# Mutating a minibinder against glutathione peroxidase

The target is a glutathione peroxidase from the Bacteroidota/Chlorobiota group.

Target sequence: MKFSRLTGLGIKVSKNMSNKNALVNFYSLKATSNNGEEIQFEKYRGKQVLLVNLASQCGYTPQYTELEQLNQQNKNIIILGFPSNNFGAQEPGSDEEIAEFCKINYGVTFQLFTKNDVKGKNKQPVYQWLTESNKNGWNHKEPTWNFYKYLVDEKGNLSSIYSSSVSPLDITL

Starting binder: MSLEERAAEKIVRLGHINVEVAYMIAQLSRRQRRRLVRLVAREMGLSPEERRKLWQHINDIHGYMRRRERRLRRRR

The two are predicted to dock like this:
């Protein structure tokens, strides 16, 4: 039984209080979309970017609806979804199954990426940037559950982090 | 069976908390949520640390779901 990853105690909101600038350019990042296309983050320059690790079998999965609502209502924020099976094995499907689930059940139109690790030794480069202070300038902590939200400001700096229980609709933009 | 007993049974069988269980949790009082944690901890043999994490996780889900319900009612 794999109940050891129920959730971690965590601060609901963490902010870049010292206004640290990124040490590695956020816009130099790239990641593979759920359909295999390479996405260059340069395309997001000038916009706020909300990066969220996702799972389809999680108690927080209704947040897909809220993320899509934010996506539709705010043209100056880009939402990037990162499916991961790292927490509770709650995203076991293929990229194709995940994409179909999100579209059919929640009408998701924001960008999804290929399922990959968001924590640990082999975490994907985007999550290396989000969780290593020598890259983002201040944050060294990994997500502890599904639906952690990382907000990057219009200048490409990591500005705030919101834990799973904070609705995307409650984020101050 | 009570709602918290049904929720506990599903958590034990599934090995996680999915959206169906989250909807059940949203309807539980604090006392019922404490009982849910007790039942799951007993059935799964959870350590004190695991039980504490489960309690926090259940309450985080409850708070999120209650706030979501309030938001949905305001839009109707």
């Amino acid at each position: 039984m794999k109940f050891s990853r129920l959730t971690g105690l965590g601060i609901k909101v963490s902010k870049n209080m010292s206004n640290k600038n990124a040490l590695v350019n956020f816009y130099s990042l790239k990641a593979t979309s759920n359909n295999g296309e390479e996405i260059q983050f340069e395309k997001y320059r000038g916009k706020q970017v909300l990066l969220v690790n996702l799972a389809s079998q999680c108690g927080y999965t209704p947040q897909y609806t809220e993320l899509e609502q934010l996506n539709q209502q705010n043209k100056n924020i880009i939402i990037l979804g990162f499916p991961s099976n790292n927490f509770g094995a709650q995203e076991p499907g293929s990229d194709e199954e995940i994409a179909e689930f999100c579209k059919i059940n929640y009408g998701v139109t924001f960008q999804l990426f290929t399922k990959n690790d968001v924590k640990g030794k082999n975490k994907q480069p985007v999550y290396q940037w989000l969780t290593e202070s020598n890259k983002n300038g201040w944050n060294h902590k990994e997500p502890t559950w599904n639906f952690y939200k990382y907000l990057v400001d219009e200048k490409g700096n990591l500005s705030s982090i919101y834990s799973s229980s904070v609705s995307p609709l409650d984020i101050t933009l | 069976m009570s709602l918290e007993e049904r929720a506990a049974e599903k958590i034990v069988r599934l090995g996680h908390i999915n959206v169906e269980v989250a909807y059940m949790i949203a309807q539980l009082s604090r006392r019922q949520r404490r009982r849910l944690v007790r039942l799951v901890a007993r059935e799964m043999g959870l350590s004190p640390e695991e039980r504490r994490k489960l309690w926090q996780h259940i309450n985080d889900i409850h708070g999120y779901m209650r706030r979501r319900e309030r938001r949905l009612r305001r839009r109707r």

Nothing here has been measured in a lab: the structures and all effects on binding are a model's predictions.

## L46Y + Q56E

Binder L46, in a loop, rests on target F3, while Q56 in helix 4 lies against target L9. Does L46Y + Q56E leave binding unchanged?

No, predicted binding goes up. The pose shifts, neither new residue holds a steady contact, and binder H57 leaves target T7, so the contacts do not explain the gain. Both mutations enter the template, the best design so far, on which each new trial is built.

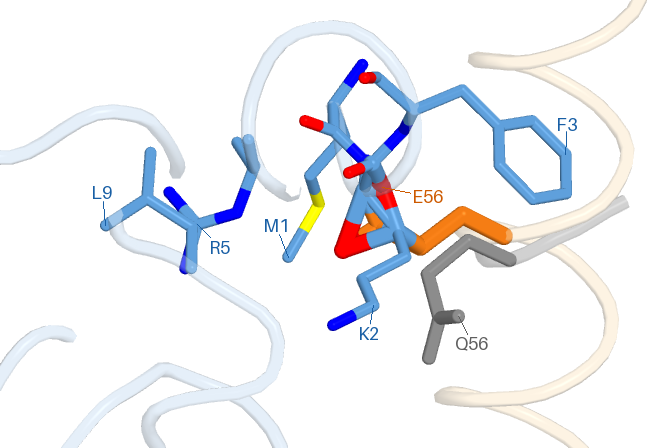
Q56E near target F3, R5 and L9, with the old side chain in gray, the new one in orange and target residues in blue. These views use one predicted model apiece and draw its polar contacts as dashes; the text counts only contacts that most of the models share.

## K53V + Y64F

In helix 4, K53 grazes target F3 and S4. Y64 nestles among target Y60, Q63, E66, S165 and S167, hydrogen bonding to E66. What is the expected effect of K53V + Y64F?

Binding is expected to fall sharply. V53 meets target L6, and binder R68 pairs with E66, but F64 loses E66 and S167. The missing hydroxyl is a plausible cause, though the valine may contribute.

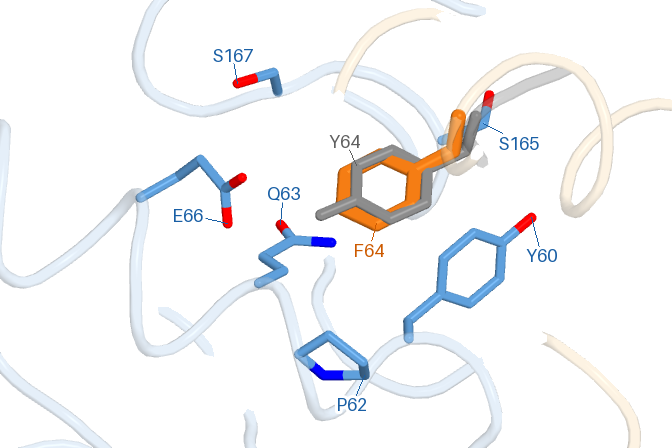
Y64F among target Y60, Q63, E66, S165 and S167.

## E49K

E49, in helix 4, has no lasting contact with the target. Does E49K undermine what the template does well?

No, it keeps pace in the prediction. The lysine finds no partner either, which probably explains why reversing the charge matters so little. Binder I11 and E50 gain contacts with target F3 and S4, to no clear benefit, and the template stays.

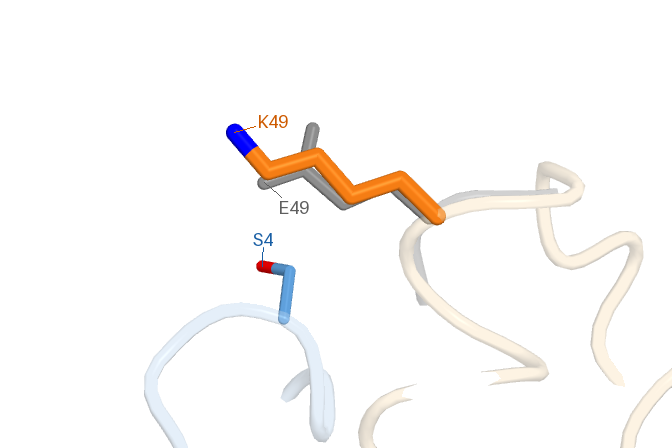
E49K beside target S4.

## M24E + E43K

Neither M24 in helix 2 nor E43 in helix 3 engages the target steadily. Is binding the same after M24E + E43K?

Yes, predicted binding is about the same. The new side chains also stay clear of the target, so these sites seem to tolerate the changes in charge. Neither mutation is kept.

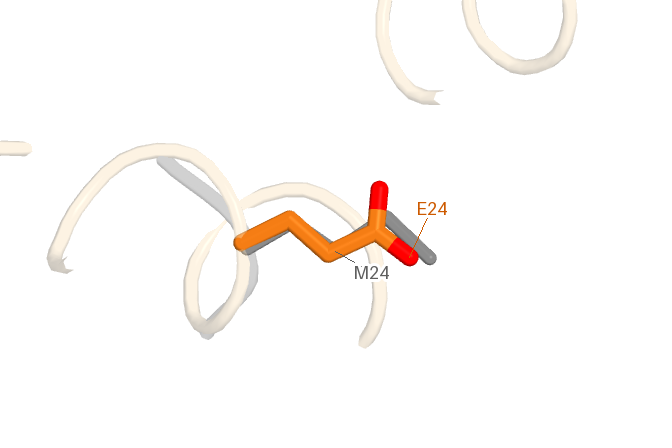
M24E, with no target residue near enough to draw.

## D60L

D60, in helix 4, forms a salt bridge with target K12 and touches target S165. What should we expect from D60L?

It is expected to diminish binding. Leucine still reaches S165, but it has no charge to offer K12. The lost salt bridge is the likely cost, and aspartate stays.

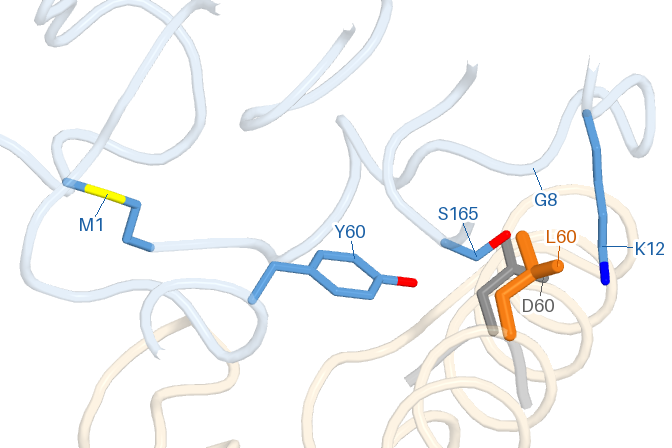
D60L near target K12, Y60 and S165.

## I61L

I61, in helix 4, leans on target Y60 and hydrogen bonds to it through the backbone. Does I61L weaken the template's hold?

No, it is predicted to build on it. Leucine keeps both interactions and adds target G59, although binder D60 slips off target S165. Leucine branches farther from the backbone than isoleucine, which may fit this surface better and generally suits a helix. L61 joins the template.

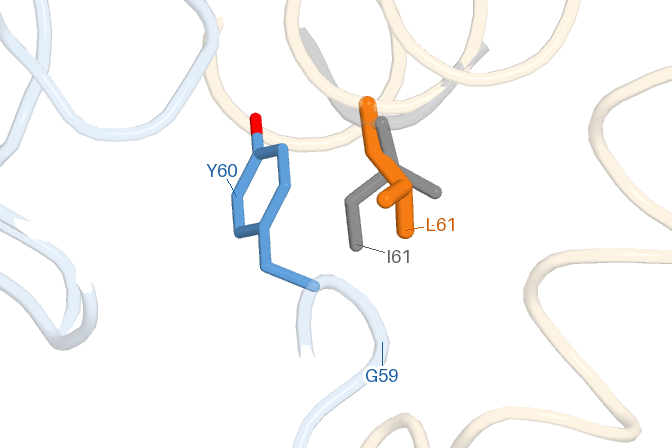
I61L against target G59 and Y60.

## K53G + W55V

In the current template, neither K53 nor W55 of helix 4 keeps a contact with the target. Does K53G + W55V leave binding where it is?

No, modelled binding rises. G53 only brushes target F3, S4 and R5, and V55 has no steady partner. Nearby, binder Y46 gains a hydrogen bond to the backbone of target M1, E50 meets target K2, and R52 comes close to the like-charged target R5.

Removing bulk may let the target's N-terminal segment settle against the binder, though neither mutation can be credited alone. Both are carried forward.

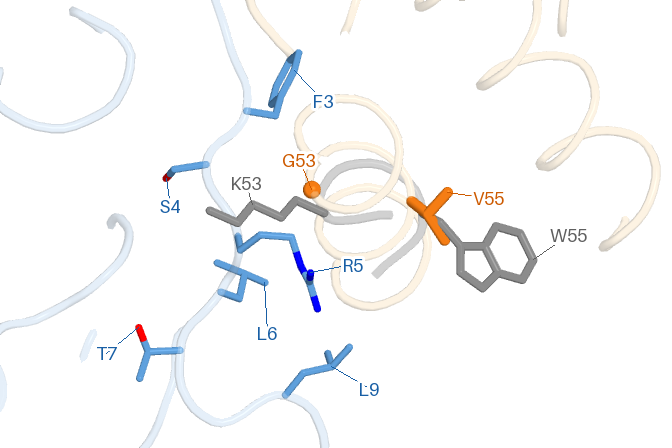
K53G + W55V beside target F3, S4, R5 and L6.

## Y64R + R67Q

Y64 still fills its site between target Y60, E66 and S167, and R67, one helical turn along, hydrogen bonds to the backbone of target S165. What is Y64R + R67Q likely to do?

It is expected to reduce binding greatly. The model cannot place the binder with confidence, so no new contacts can be read. Trading a flat ring for a flexible, charged chain may remove an anchor, but R67 changes too. The template stands.

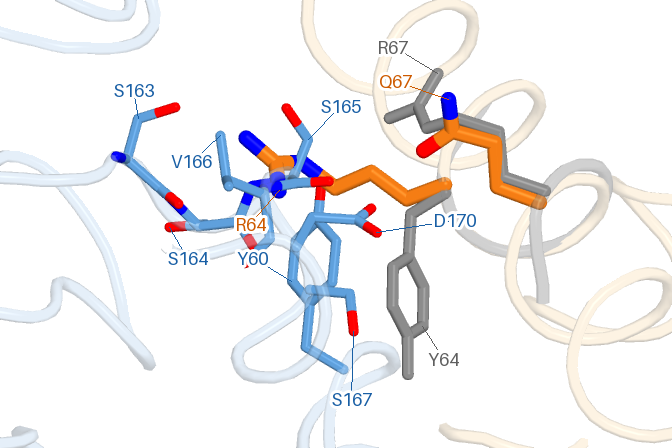
Y64R + R67Q laid onto the template's pose, near target Y60, S165, S167 and D170.

## R68K

R68, in helix 4, lies against target P62. Does R68K undercut the template?

Yes, predicted binding is weaker. Lysine only skims target P62 and E66, and binder R75 loses its hydrogen bond to target Q69. Since the charge is preserved, arginine's reach and broad, flat tip seem to be what matters. R68 stays.

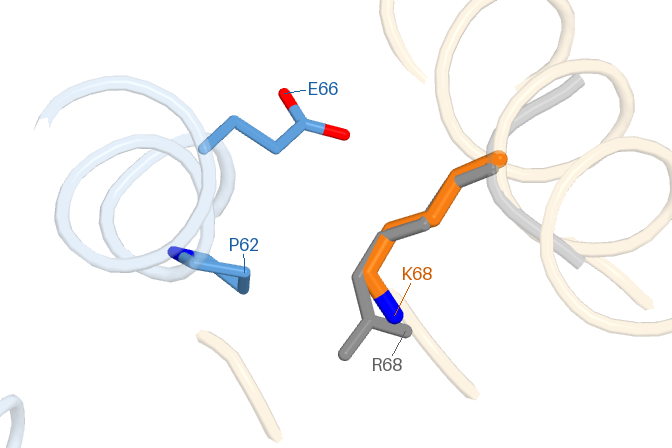
R68K near target P62 and E66.

## R52F

R52, in helix 4, presses against target R5, putting two positive charges close together. Does binding hold steady with R52F?

Yes, the prediction is essentially unchanged. Phenylalanine keeps the contact with R5 and removes the like-charge pairing, which suggests that repulsion here costs little. The template keeps R52.

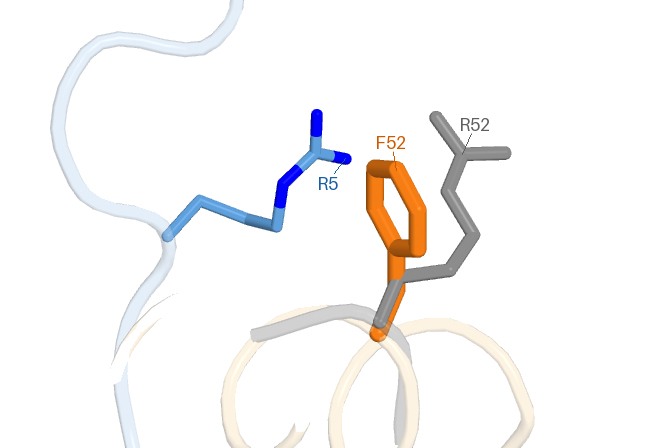
R52F next to target R5.

## D60S + L61T

D60 now touches target L6 as well as pairing with target K12, and L61 covers target G59 and Y60. What is the forecast for D60S + L61T?

Binding is expected to drop steeply. S60 hydrogen bonds to Y60 but loses L6 and K12, while T61 retains only the backbone hydrogen bond. Binder R67 ends up near the like-charged K12, and R75 lets go of target Q69. These small polar residues probably give up too much, in both charge pairing and nonpolar contact.

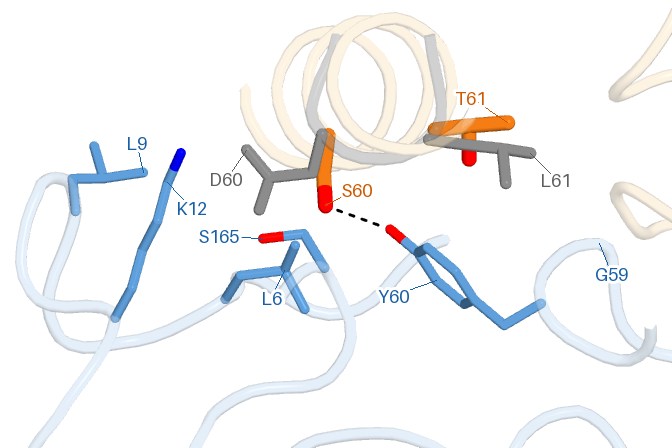
D60S + L61T near target L6, K12, G59 and Y60.

## I17A + H57N

Loop residue I17 touches target F3, and its backbone hydrogen bonds to target G59 and Q90. H57, in helix 4, sits against target F3, L6 and W145 and bonds to the backbone of target S4. Does I17A + H57N erode the template's strengths?

Yes, and the predicted loss is large. A17 keeps F3 and G59 but drops Q90. N57 touches only F3, bonding to its backbone, and binder Y46 loses target M1 and F3. The smaller side chains may leave this hydrophobic cluster underfilled, though their shares cannot be separated.

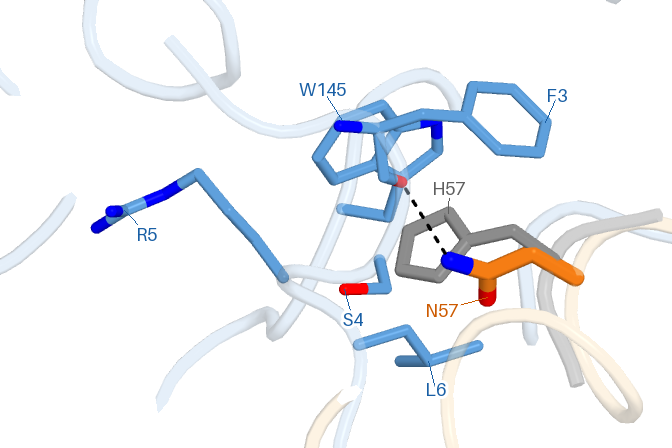
H57N among target F3, S4, L6 and W145.

## Y64L

Y64 lays its ring against target Y60 and its neighbors while hydrogen bonding to target E66. Does Y64L leave binding intact?

No, predicted binding falls a long way, and no reliable pose emerges. This single mutation shows that position 64 matters in its own right. Leucine is hydrophobic but has neither ring nor hydroxyl. Together with the phenylalanine and arginine variants, it suggests that the site wants both.

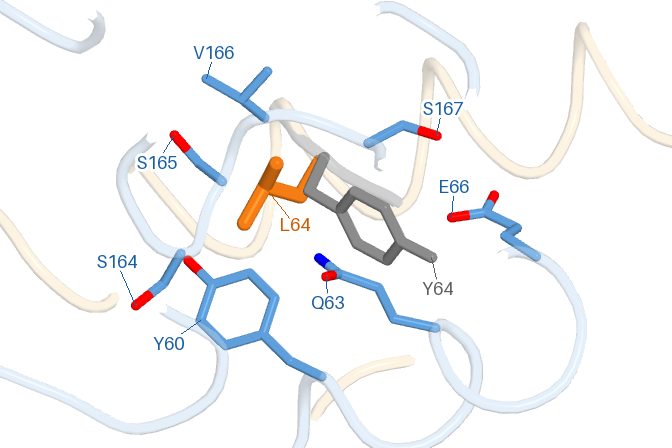
Y64L laid onto the template's pose, near target Y60, Q63, E66 and S167.

## Y46W + R71Y

Loop residue Y46 touches target F3 and bonds to the backbone of target M1. R71, in helix 4, lies on target L169 and forms a salt bridge with target D170. How is Y46W + R71Y expected to affect binding?

It is expected to weaken it greatly. W46 touches M1 and F3 without the hydrogen bond, and Y71 keeps L169 without the salt bridge. Binder R67 picks up D170, but R52 loses target R5 and E56 loses a bond to the backbone of target L6. Nonpolar contact apparently cannot replace the polar links, though either mutation could be responsible.

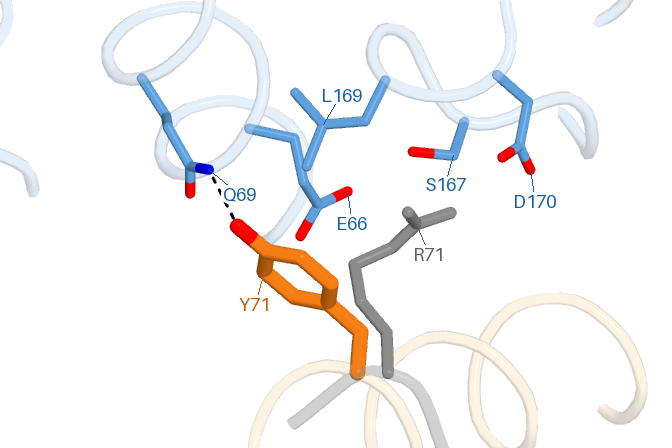
R71Y near target E66, L169 and D170.

## D60Q + L61F

D60 holds target L6 and K12, next to L61 on target G59 and Y60. Does D60Q + L61F undermine that arrangement?

Yes, badly, according to the prediction. Q60 touches target L6 and S165 but forms no salt bridge. F61 extends to target C58, yet the backbone hydrogen bond to Y60 disappears. The lost charge fits the earlier trials at position 60, and the larger ring may also nudge the helix out of place.

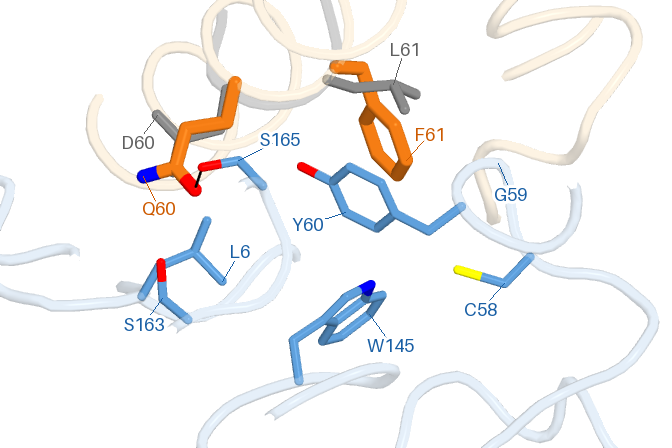
D60Q + L61F near target L6, C58, G59, Y60 and S165.

## E56D + D60L

In this template, E56 lies along target R5 and L6, forming a salt bridge with R5 and a hydrogen bond to the backbone of L6. D60 pairs with target K12. Is binding unaffected by E56D + D60L?

No, computed binding goes down. The shorter D56 keeps R5 but no longer reaches L6. L60 touches target L6 and S165 while giving up K12, and binder I17 loses its bond to target Q90. D60L was already unfavorable alone, so the cost of E56D is uncertain.

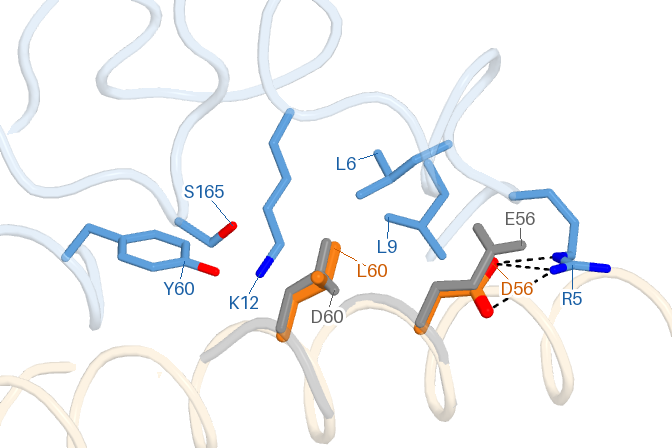
E56D + D60L near target R5, L6, K12 and S165.

## G15N + R71A

G15, in a loop, makes only glancing contact with target M1, while R71 holds target L169 and D170. What effect should G15N + R71A have?

It is expected to diminish binding severely. N15 settles on M1 and bonds to its backbone, and binder R68 pairs with target E66. However, A71 loses both partners, and binder E56 and H57 loosen their hold on the target's N-terminal segment. Both variants at position 71 break its bridge to D170, which suggests that the bridge matters, but neither changes that position alone.

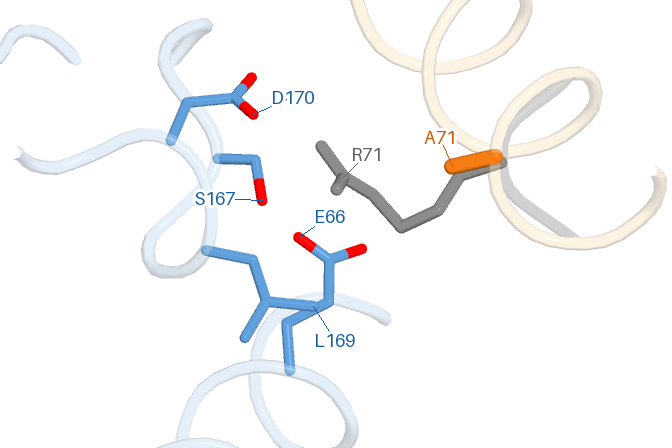
R71A near target L169 and D170.

## Y23L + R68E

Y23, in helix 2, just reaches target P62, the proline that R68 rests on. Does Y23L + R68E compromise the template?

Yes, the model predicts a large loss. L23 has no stable contact, and E68 leaves P62 to sit against target E66, acid beside acid. Binder R52 also comes off target R5, and H57 loses its bond to target S4. Repulsion probably compounds the loss of arginine, although Y23L may play a part.

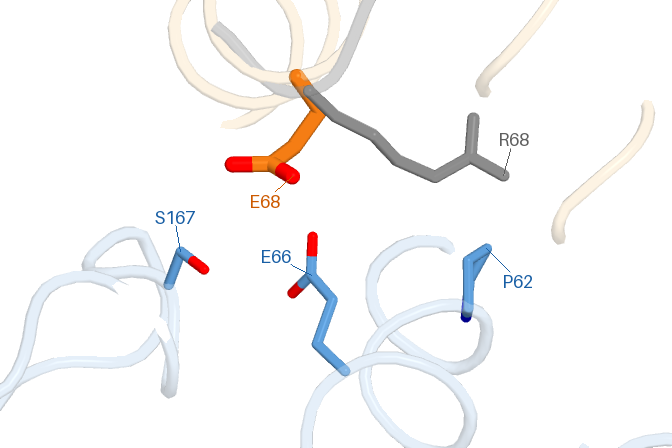
R68E near target P62, E66 and S167.

## What this target wants from a binder

The best design combines L46Y + K53G + W55V + Q56E + I61L. It is predicted to bind far better than the starting binder, with a confidently modelled interface.

Final binder: MSLEERAAEKIVRLGHINVEVAYMIAQLSRRQRRRLVRLVAREMGYSPEERRGLVEHINDLHGYMRRRERRLRRRR

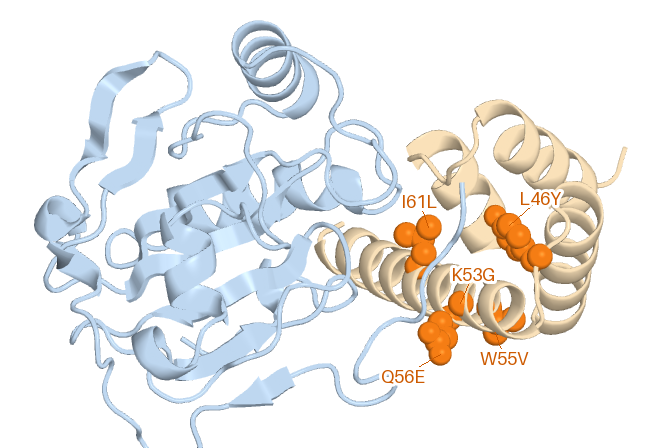
The whole final complex, with the target in pale blue, the binder in pale orange and side chains that differ from the start as orange spheres.

Helix 4 carries most of the interface. The predictions favor tyrosine at binder position 64, with its ring against target Y60 and a hydrogen bond to target E66. They also favor aspartate at 60 for target K12, leucine at 61 for target G59 and Y60, and arginine at 68 for target P62. Single mutations support all four choices.

Evidence from paired mutations is less direct. It favors keeping R71 opposite target L169 and D170, and I17, Y46 and H57 around target F3. It also supports E56 beside target R5 and L6, and small residues at 53 and 55. Binder positions 24, 43, 49 and 52 tolerate the substitutions tried.

The predictions argue against replacing the binder's Y64, removing the charge at 60 or 71, shrinking the residues around target F3, or placing an acid beside target E66. A new contact is not enough by itself, since several variants gain one and still bind worse in the model.